# Nanobody swaps against Tail protein X from Cyanophyceae

Target sequence, Tail protein X or possibly one domain of it: MEFTAYQTLQGQRWDAIAQAVYGSPYAYEGIIFANPQYRHLLQLPGGVVLRIPVVAQTEPTIPKELLPPWKR

Starting binder, a 125-residue nanobody: DVQLVESGGGLVQPGGSLRLSCAASGRTSSIYLMGWFRQAPGKEREFVVAITRGGTKFDAVSLEGRFTISRDNAKNTVYLQINSLRPEDTAVYYCASRSEFRRIMRMTTENFDYWGQGTLVTVSS

In silico complex, binder last:
Amino acid sequence: MEFTAYQTLQGQRWDAIAQAVYGSPYAYEGIIFANPQYRHLLQLPGGVVLRIPVVAQTEPTIPKELLPPWKR
Amino acid sequence: DVQLVESGGGLVQPGGSLRLSCAASGRTSSIYLMGWFRQAPGKEREFVVAITRGGTKFDAVSLEGRFTISRDNAKNTVYLQINSLRPEDTAVYYCASRSEFRRIMRMTTENFDYWGQGTLVTVSS
Repeated sequence: MEFTAYQTLQGQRWDAIAQAVYGSPYAYEGIIFANPQYRHLLQLPGGVVLRIPVVAQTEPTIPKELLPPWKR
Repeated sequence: DVQLVESGGGLVQPGGSLRLSCAASGRTSSIYLMGWFRQAPGKEREFVVAITRGGTKFDAVSLEGRFTISRDNAKNTVYLQINSLRPEDTAVYYCASRSEFRRIMRMTTENFDYWGQGTLVTVSS
């Protein structure tokens, strides 16, 4: 699997990172799996370089009605 | 104004191991990323491994984890450990670096600013 390098901003959450790199805030699970040393964090420190999996196409957008209430 | 000097290339037998070194000099405090590419005869230069200043590592999936990068910050040097060498690993290995930060970067030749002159690794059958 090919990876792109992404440098975090202070306090970014995983969904904001997924939005920045994939255009979808829902596609963050693959990013967490590629960076297991940070899997326990809700917010990342700034300046950390993550491994972002390169995908052939963007994942479909999940309708808000199907998301957990705290993600709406 | 970064200079990169590779060393450690040579002739090895299949199944063997080899350690390449790349020493950086000049404006080394600005280096964001250092890594290794290789070019086999008749092929394009391809990405092997890289490491950021903060220690994040990248490797080409096709190399099956046989290539490991490490660094010595005090010496501004990166090392490439090559294990389980195969005849298809025969190539000129190039050290490369990137000094300017970009928030999103792919590991491709156009994203590296400085290059060494290369060191030849030959794996004989």

The site lay mainly on the target's strand residues Phe3 to Thr8, Gly47 and Val49 to Ile52, with helical Val21 and loop residues Glu2, Leu9 and Gly46.

All structures and binding effects here were computed, and nothing was measured. Each mutant was compared with the parent, the best design up to that point. Numbering runs sequentially along each chain, without an antibody scheme, and residues are the binder's unless assigned to the target.

## Lys103 and His106

Lysine in place of Arg103 and histidine in place of Arg106, both in CDR3, were predicted to weaken binding. Neither the starting design nor this mutant had a reliable placement on the target, so contacts could not explain the drop. The starting design remained the parent.

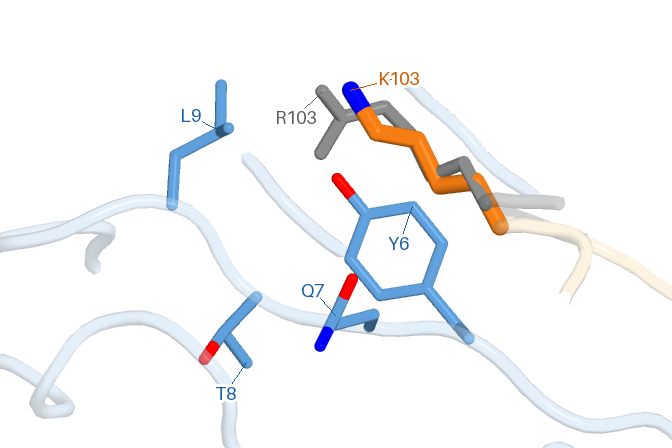
Lysine in place of Arg103 near target Tyr6 to Leu9, with the old side chain gray, the new one orange and target residues blue. Only one of the repeated predictions is pictured each time, with dashes for its possible hydrogen bonds; some don't hold up in repeat predictions, and the text doesn't count them.

## Phe59 and Glu101

With phenylalanine in place of Asp59 in CDR2 and glutamate in place of Phe101 in CDR3, predicted affinity fell. One loop traded a charge for a ring and the other did the reverse, but again there was no dependable complex to interpret. Neither swap was kept.

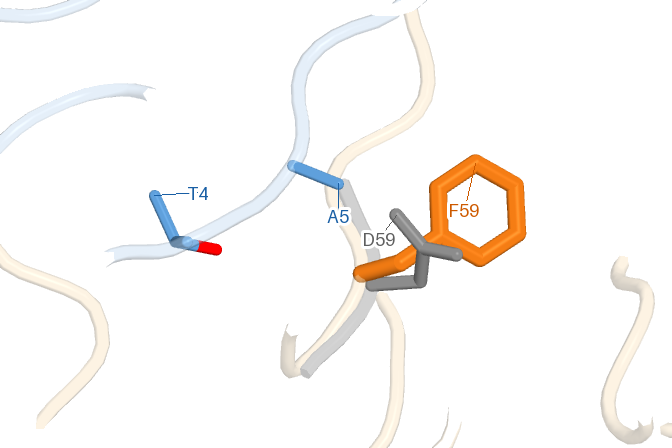
Phenylalanine in place of Asp59 near target Thr4 and Ala5, with the old binder laid onto the new pose.

## Thr57 and His104

Threonine in place of Lys57 in CDR2 and histidine in place of Ile104 in CDR3 were predicted to strengthen binding greatly. A well-defined complex appeared, and this mutant became the parent.

His104 hydrogen-bonded to the target's Thr4 and rested against its Tyr6 and Val21. Histidine offers a flat packing face with polar nitrogens, which isoleucine lacks. Thr57 only grazed the target's Arg51, though removing a positive charge nearby may have eased repulsion. The two contributions could not be separated.

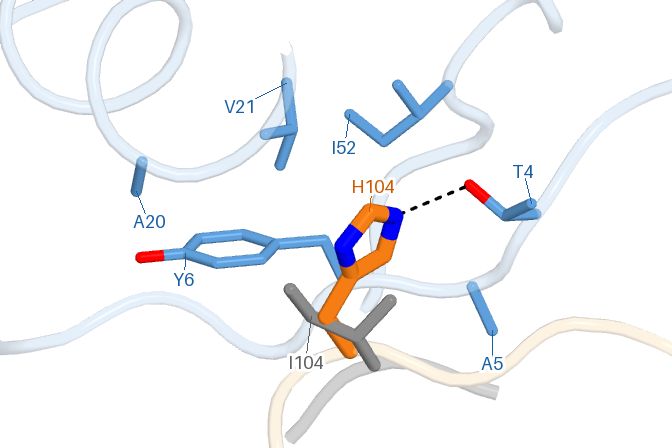
Histidine in place of Ile104, with target Thr4, Tyr6 and Val21.

## Met58 and Val104

A mutant with methionine in place of Phe58 in CDR2 and valine in place of His104 scored far below the parent. Phe58 had lain across the target's Phe3, Thr4, Ala5, Val49 and Arg51, bridging two strands. Flexible methionine may have covered that patch poorly, and valine could not supply histidine's hydrogen bond. The placement became uncertain, and the parent stayed.

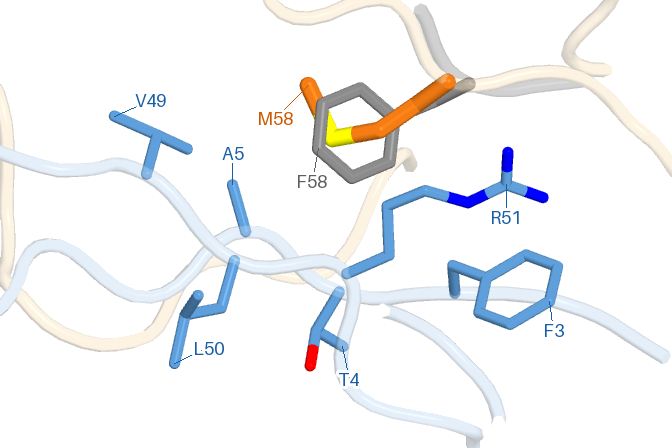
Methionine in place of Phe58, with target Phe3, Ala5, Val49 and Arg51.

## Tyr58, Phe103 and Glu106

Predicted affinity fell sharply with tyrosine in place of Phe58, phenylalanine in place of Arg103 and glutamate in place of Arg106. Arg103 had packed against the target's Tyr6 and Leu9, paired backbones with its Gln7, and made further hydrogen bonds to its backbone at Gln7 and Thr8. A phenyl ring cannot make such side-chain bonds, which may have mattered. Arg106 had touched only the target's Thr4. The mutant had no clear pose and was dropped.

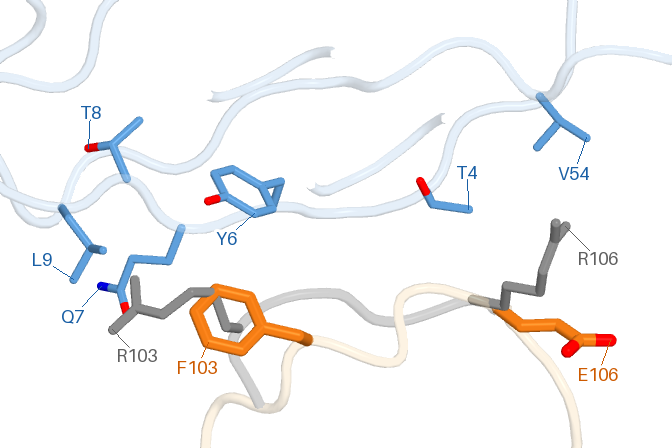
Phenylalanine in place of Arg103 and glutamate in place of Arg106, laid onto the parent's pose near target Thr4 and Tyr6 to Leu9.

## Met58, Val101 and Phe106

Methionine in place of Phe58, valine in place of Phe101 and phenylalanine in place of Arg106 were predicted to weaken binding severely. His104 was retained, yet no reliable complex formed. All three replaced residues had touched the target, Phe101 at the target's Gln7, so the cause remained open. The parent was unchanged.

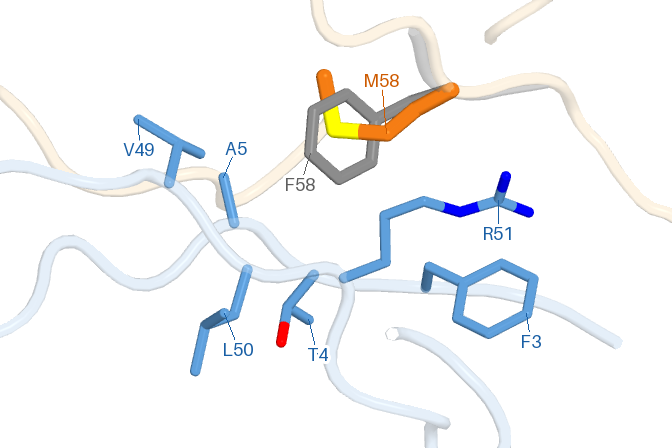
Methionine in place of Phe58, laid onto the parent's pose near target Phe3, Val49 and Arg51.

## Asp56 and Phe104

Aspartate in place of Thr56 in CDR2, together with phenylalanine in place of His104, scored far below the parent and was discarded. Thr56 had leaned on the target's Val49 and Arg51. The mutant could not be placed with confidence, perhaps because a charge sat badly beside the target's valine, or because the new ring could not hydrogen-bond to the target's Thr4.

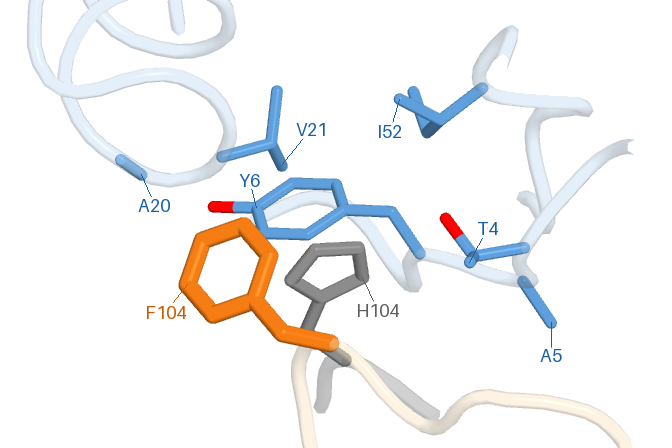
Phenylalanine in place of His104, laid onto the parent's pose near target Thr4, Tyr6 and Val21.

## Glu56 and Tyr101

With glutamate in place of Thr56 and tyrosine in place of Phe101, predicted affinity dropped steeply. Tyr101 still met the target's Gln7, as phenylalanine had. Glu56 kept the contact with the target's Val49 but lost the one with its Arg51, forming no salt bridge despite the opposite charges. So modest a change did not fully explain the drop. The parent was retained.

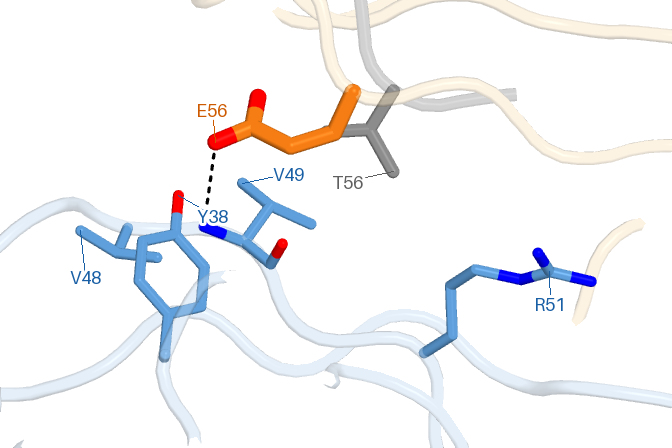
Glutamate in place of Thr56, with target Val48, Val49 and Arg51.

## Trp52 and Glu58

Tryptophan in place of Thr52 and glutamate in place of Phe58, both in CDR2, were predicted to weaken binding greatly. Both original residues had touched the target's Val49. Tryptophan may have crowded that spot, while glutamate brought a charge to a largely nonpolar patch. No firm placement remained, and the swaps were set aside.

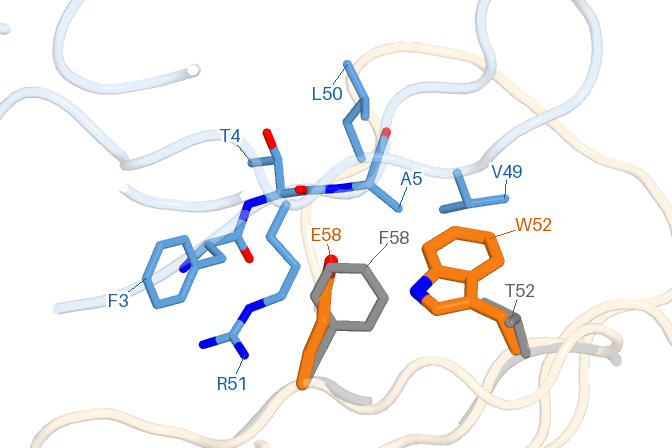
Tryptophan in place of Thr52 and glutamate in place of Phe58, laid onto the parent's pose near target Ala5, Val49 and Arg51.

## Ile104 and Tyr106

Isoleucine in place of His104 and tyrosine in place of Arg106 scored far below the parent, which stayed. Both replaced residues had contacted the target's Thr4. Position 104 was back to its starting residue and the pose was again uncertain, consistent with a role for histidine, although Tyr106 could also have been responsible.

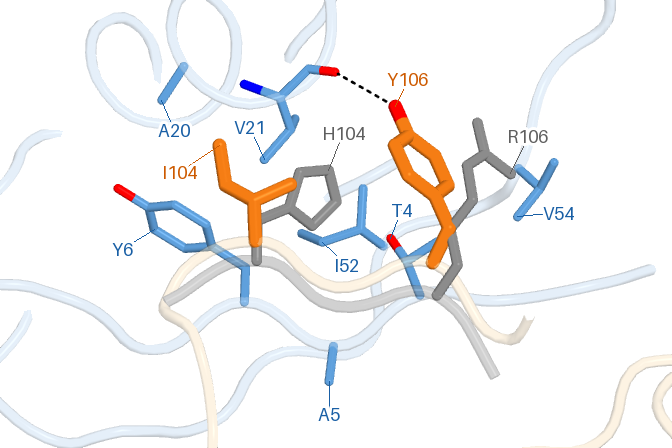
Isoleucine in place of His104 and tyrosine in place of Arg106, with target Thr4, Tyr6 and Val21.

## Gly56, Ile58 and Ile104

Predicted affinity fell heavily with glycine in place of Thr56, isoleucine in place of Phe58 and isoleucine in place of His104. The swaps shrank two CDR2 side chains facing the target's Val49 and Arg51 and removed a CDR3 hydrogen-bonding group. Without a trustworthy complex, their effects could not be told apart. None was carried forward.

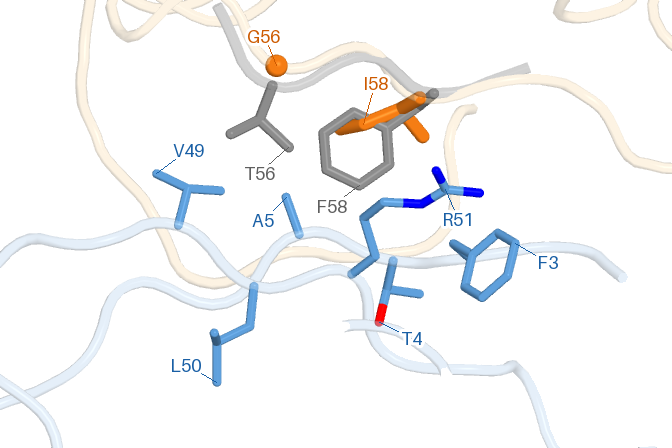
Glycine in place of Thr56 and isoleucine in place of Phe58, laid onto the parent's pose near target Val49 and Arg51.

## Leu58, Glu59 and Ser101

Leucine in place of Phe58, glutamate in place of Asp59 and serine in place of Phe101 were predicted to weaken binding markedly. Asp59 had made no lasting contact, whereas both phenylalanines had, so reduced packing was a plausible cause. The mutant lacked a settled pose and was not kept.

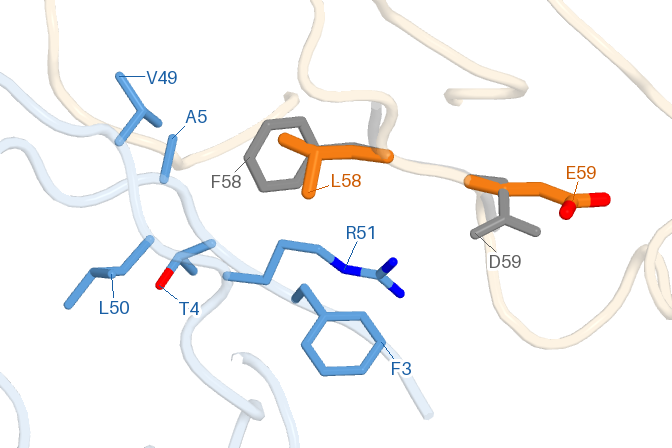
Leucine in place of Phe58 and glutamate in place of Asp59, laid onto the parent's pose near target Phe3, Val49 and Arg51.

## His58, Leu101 and Asn104

The mutant carrying histidine in place of Phe58, leucine in place of Phe101 and asparagine in place of His104 scored far below the parent. Asparagine can hydrogen-bond but has no ring to lay against the target's Tyr6 and Val21, and His58 made another packing position more polar. Either might have contributed to the loss of a clear pose. The parent stood.

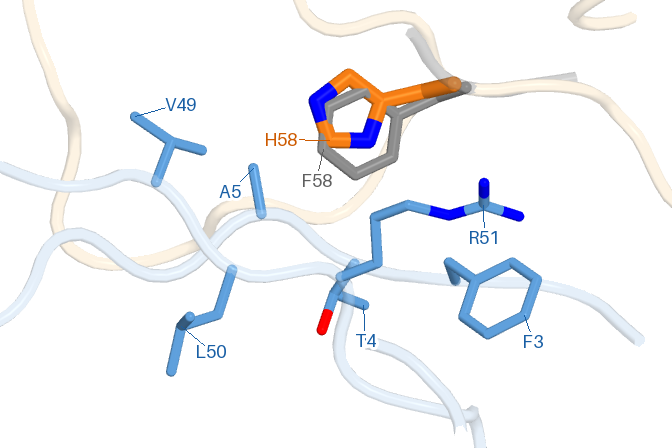
Histidine in place of Phe58, laid onto the parent's pose near target Phe3, Ala5 and Val49.

## Glu54 and Phe105

With glutamate in place of Gly54 in CDR2 and phenylalanine in place of Met105 in CDR3, predicted affinity rose, giving a new parent. Glu54 reached the target's Val48, where glycine had made no consistent contact. Phe105 preserved the backbone hydrogen bond to the target's Ala5 and added packing against it, as a broad ring can over a small side chain.

Elsewhere, Thr56 left the target's Val49 and hydrogen-bonded to its Gln37, while Phe58 lost touch with the target's Thr4. The added contacts probably outweighed those losses.

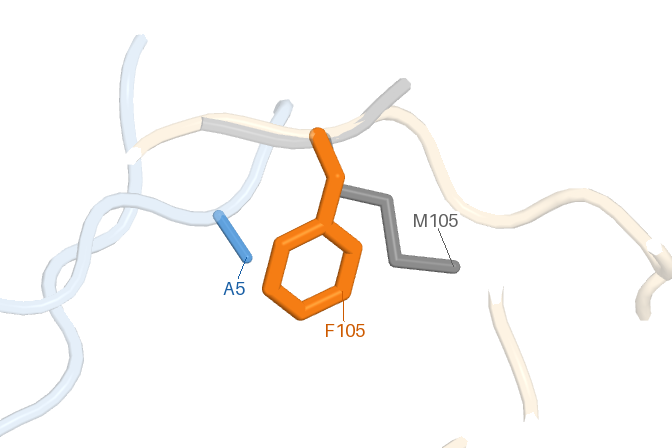
Phenylalanine in place of Met105, with target Ala5.

## Gly56, Ile58 and Leu107

Glycine in place of Thr56, isoleucine in place of Phe58 and leucine in place of Met107 in CDR3 were predicted to strengthen binding, and this mutant became the parent. Gly56 gave up threonine's contacts with the target's Gln37 and Arg51, merely brushing its Gly47 and Val49. Ile58 held the target's Ala5, Val49 and Arg51 but not its Phe3. Leu107 packed against the target's Ala5, which methionine had only skimmed.

Tyr32 in CDR1, Thr52 and Glu54 all gained hydrogen bonds to the target's Gln7. Tyr32 and Thr52 left the target's Val49, and framework Val61 left its Met1. Smaller CDR2 side chains may have let the binder settle differently. The same Gly56 and Ile58 had scored poorly alongside Ile104 in an earlier parent, so their effect apparently depended on the other residues.

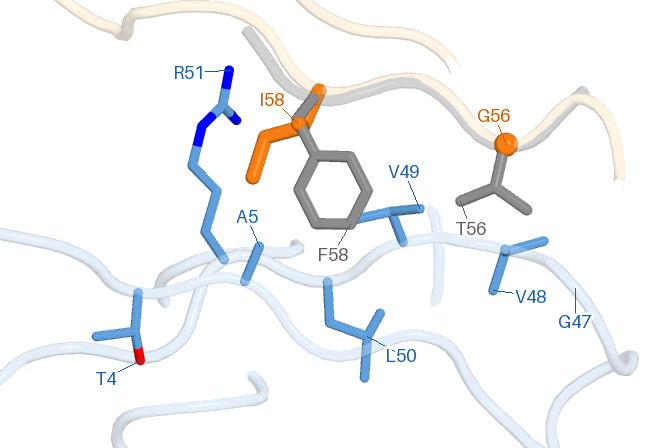
Glycine in place of Thr56 and isoleucine in place of Phe58 near target Ala5, Val49 and Arg51, with the old binder laid onto the new pose.

## Gly57, Phe58 and Arg105

Glycine in place of Thr57, phenylalanine in place of Ile58 and arginine in place of Phe105 scored far below the parent, with no dependable pose. Thr57 had only brushed the target's Val49, and Phe58 had served in earlier parents. A charge replacing the ring over the target's Ala5 may have been costly, as may a second consecutive glycine loosening CDR2. The swaps were dropped.

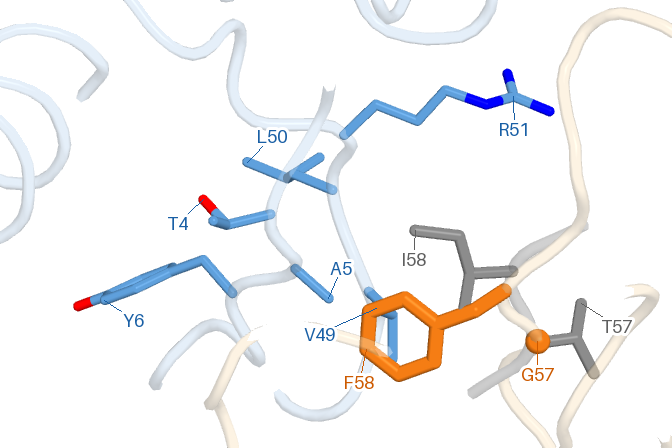
Glycine in place of Thr57 and phenylalanine in place of Ile58, laid onto the parent's pose near target Ala5, Val49 and Arg51.

## The resulting design

The best design carried Glu54, Gly56, Thr57, Ile58, His104, Phe105 and Leu107. It scored far above the start and had a confidently predicted interface.

Final sequence: DVQLVESGGGLVQPGGSLRLSCAASGRTSSIYLMGWFRQAPGKEREFVVAITREGGTIDAVSLEGRFTISRDNAKNTVYLQINSLRPEDTAVYYCASRSEFRRHFRLTTENFDYWGQGTLVTVSS

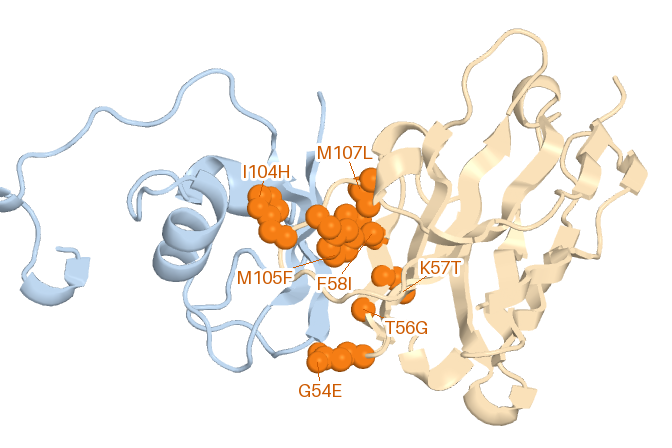
The final complex, with the target pale blue, the binder pale orange and side chains differing from the start as orange spheres.

## What this target wants from a binder

The predictions favored a CDR3 lying along the target's strand from Thr4 to Thr8, with backbone hydrogen bonds from positions 103 and 105. Arginine at 103 added bonds to the target's backbone. Histidine at 104 combined a bond to the target's Thr4 with packing against its Tyr6 and Val21, while nonpolar Phe105 and Leu107 covered its Ala5.

They also favored hydrogen-bonding side chains at 32, 52 and 54 around the target's Gln7, and a hydrophobic residue at 58, isoleucine or phenylalanine depending on context, over the target's Ala5, Val49 and Arg51. Asp59 formed a salt bridge with that arginine, and Val61 packed against it and the target's Phe3.

The modelled outcomes argued against replacing Arg103, His104, Phe101 or Arg106, and against bulk at 52, acids at 56, polar residues at 58 or arginine at 105. Every mutant combined swaps, so these preferences remain inferences about individual positions.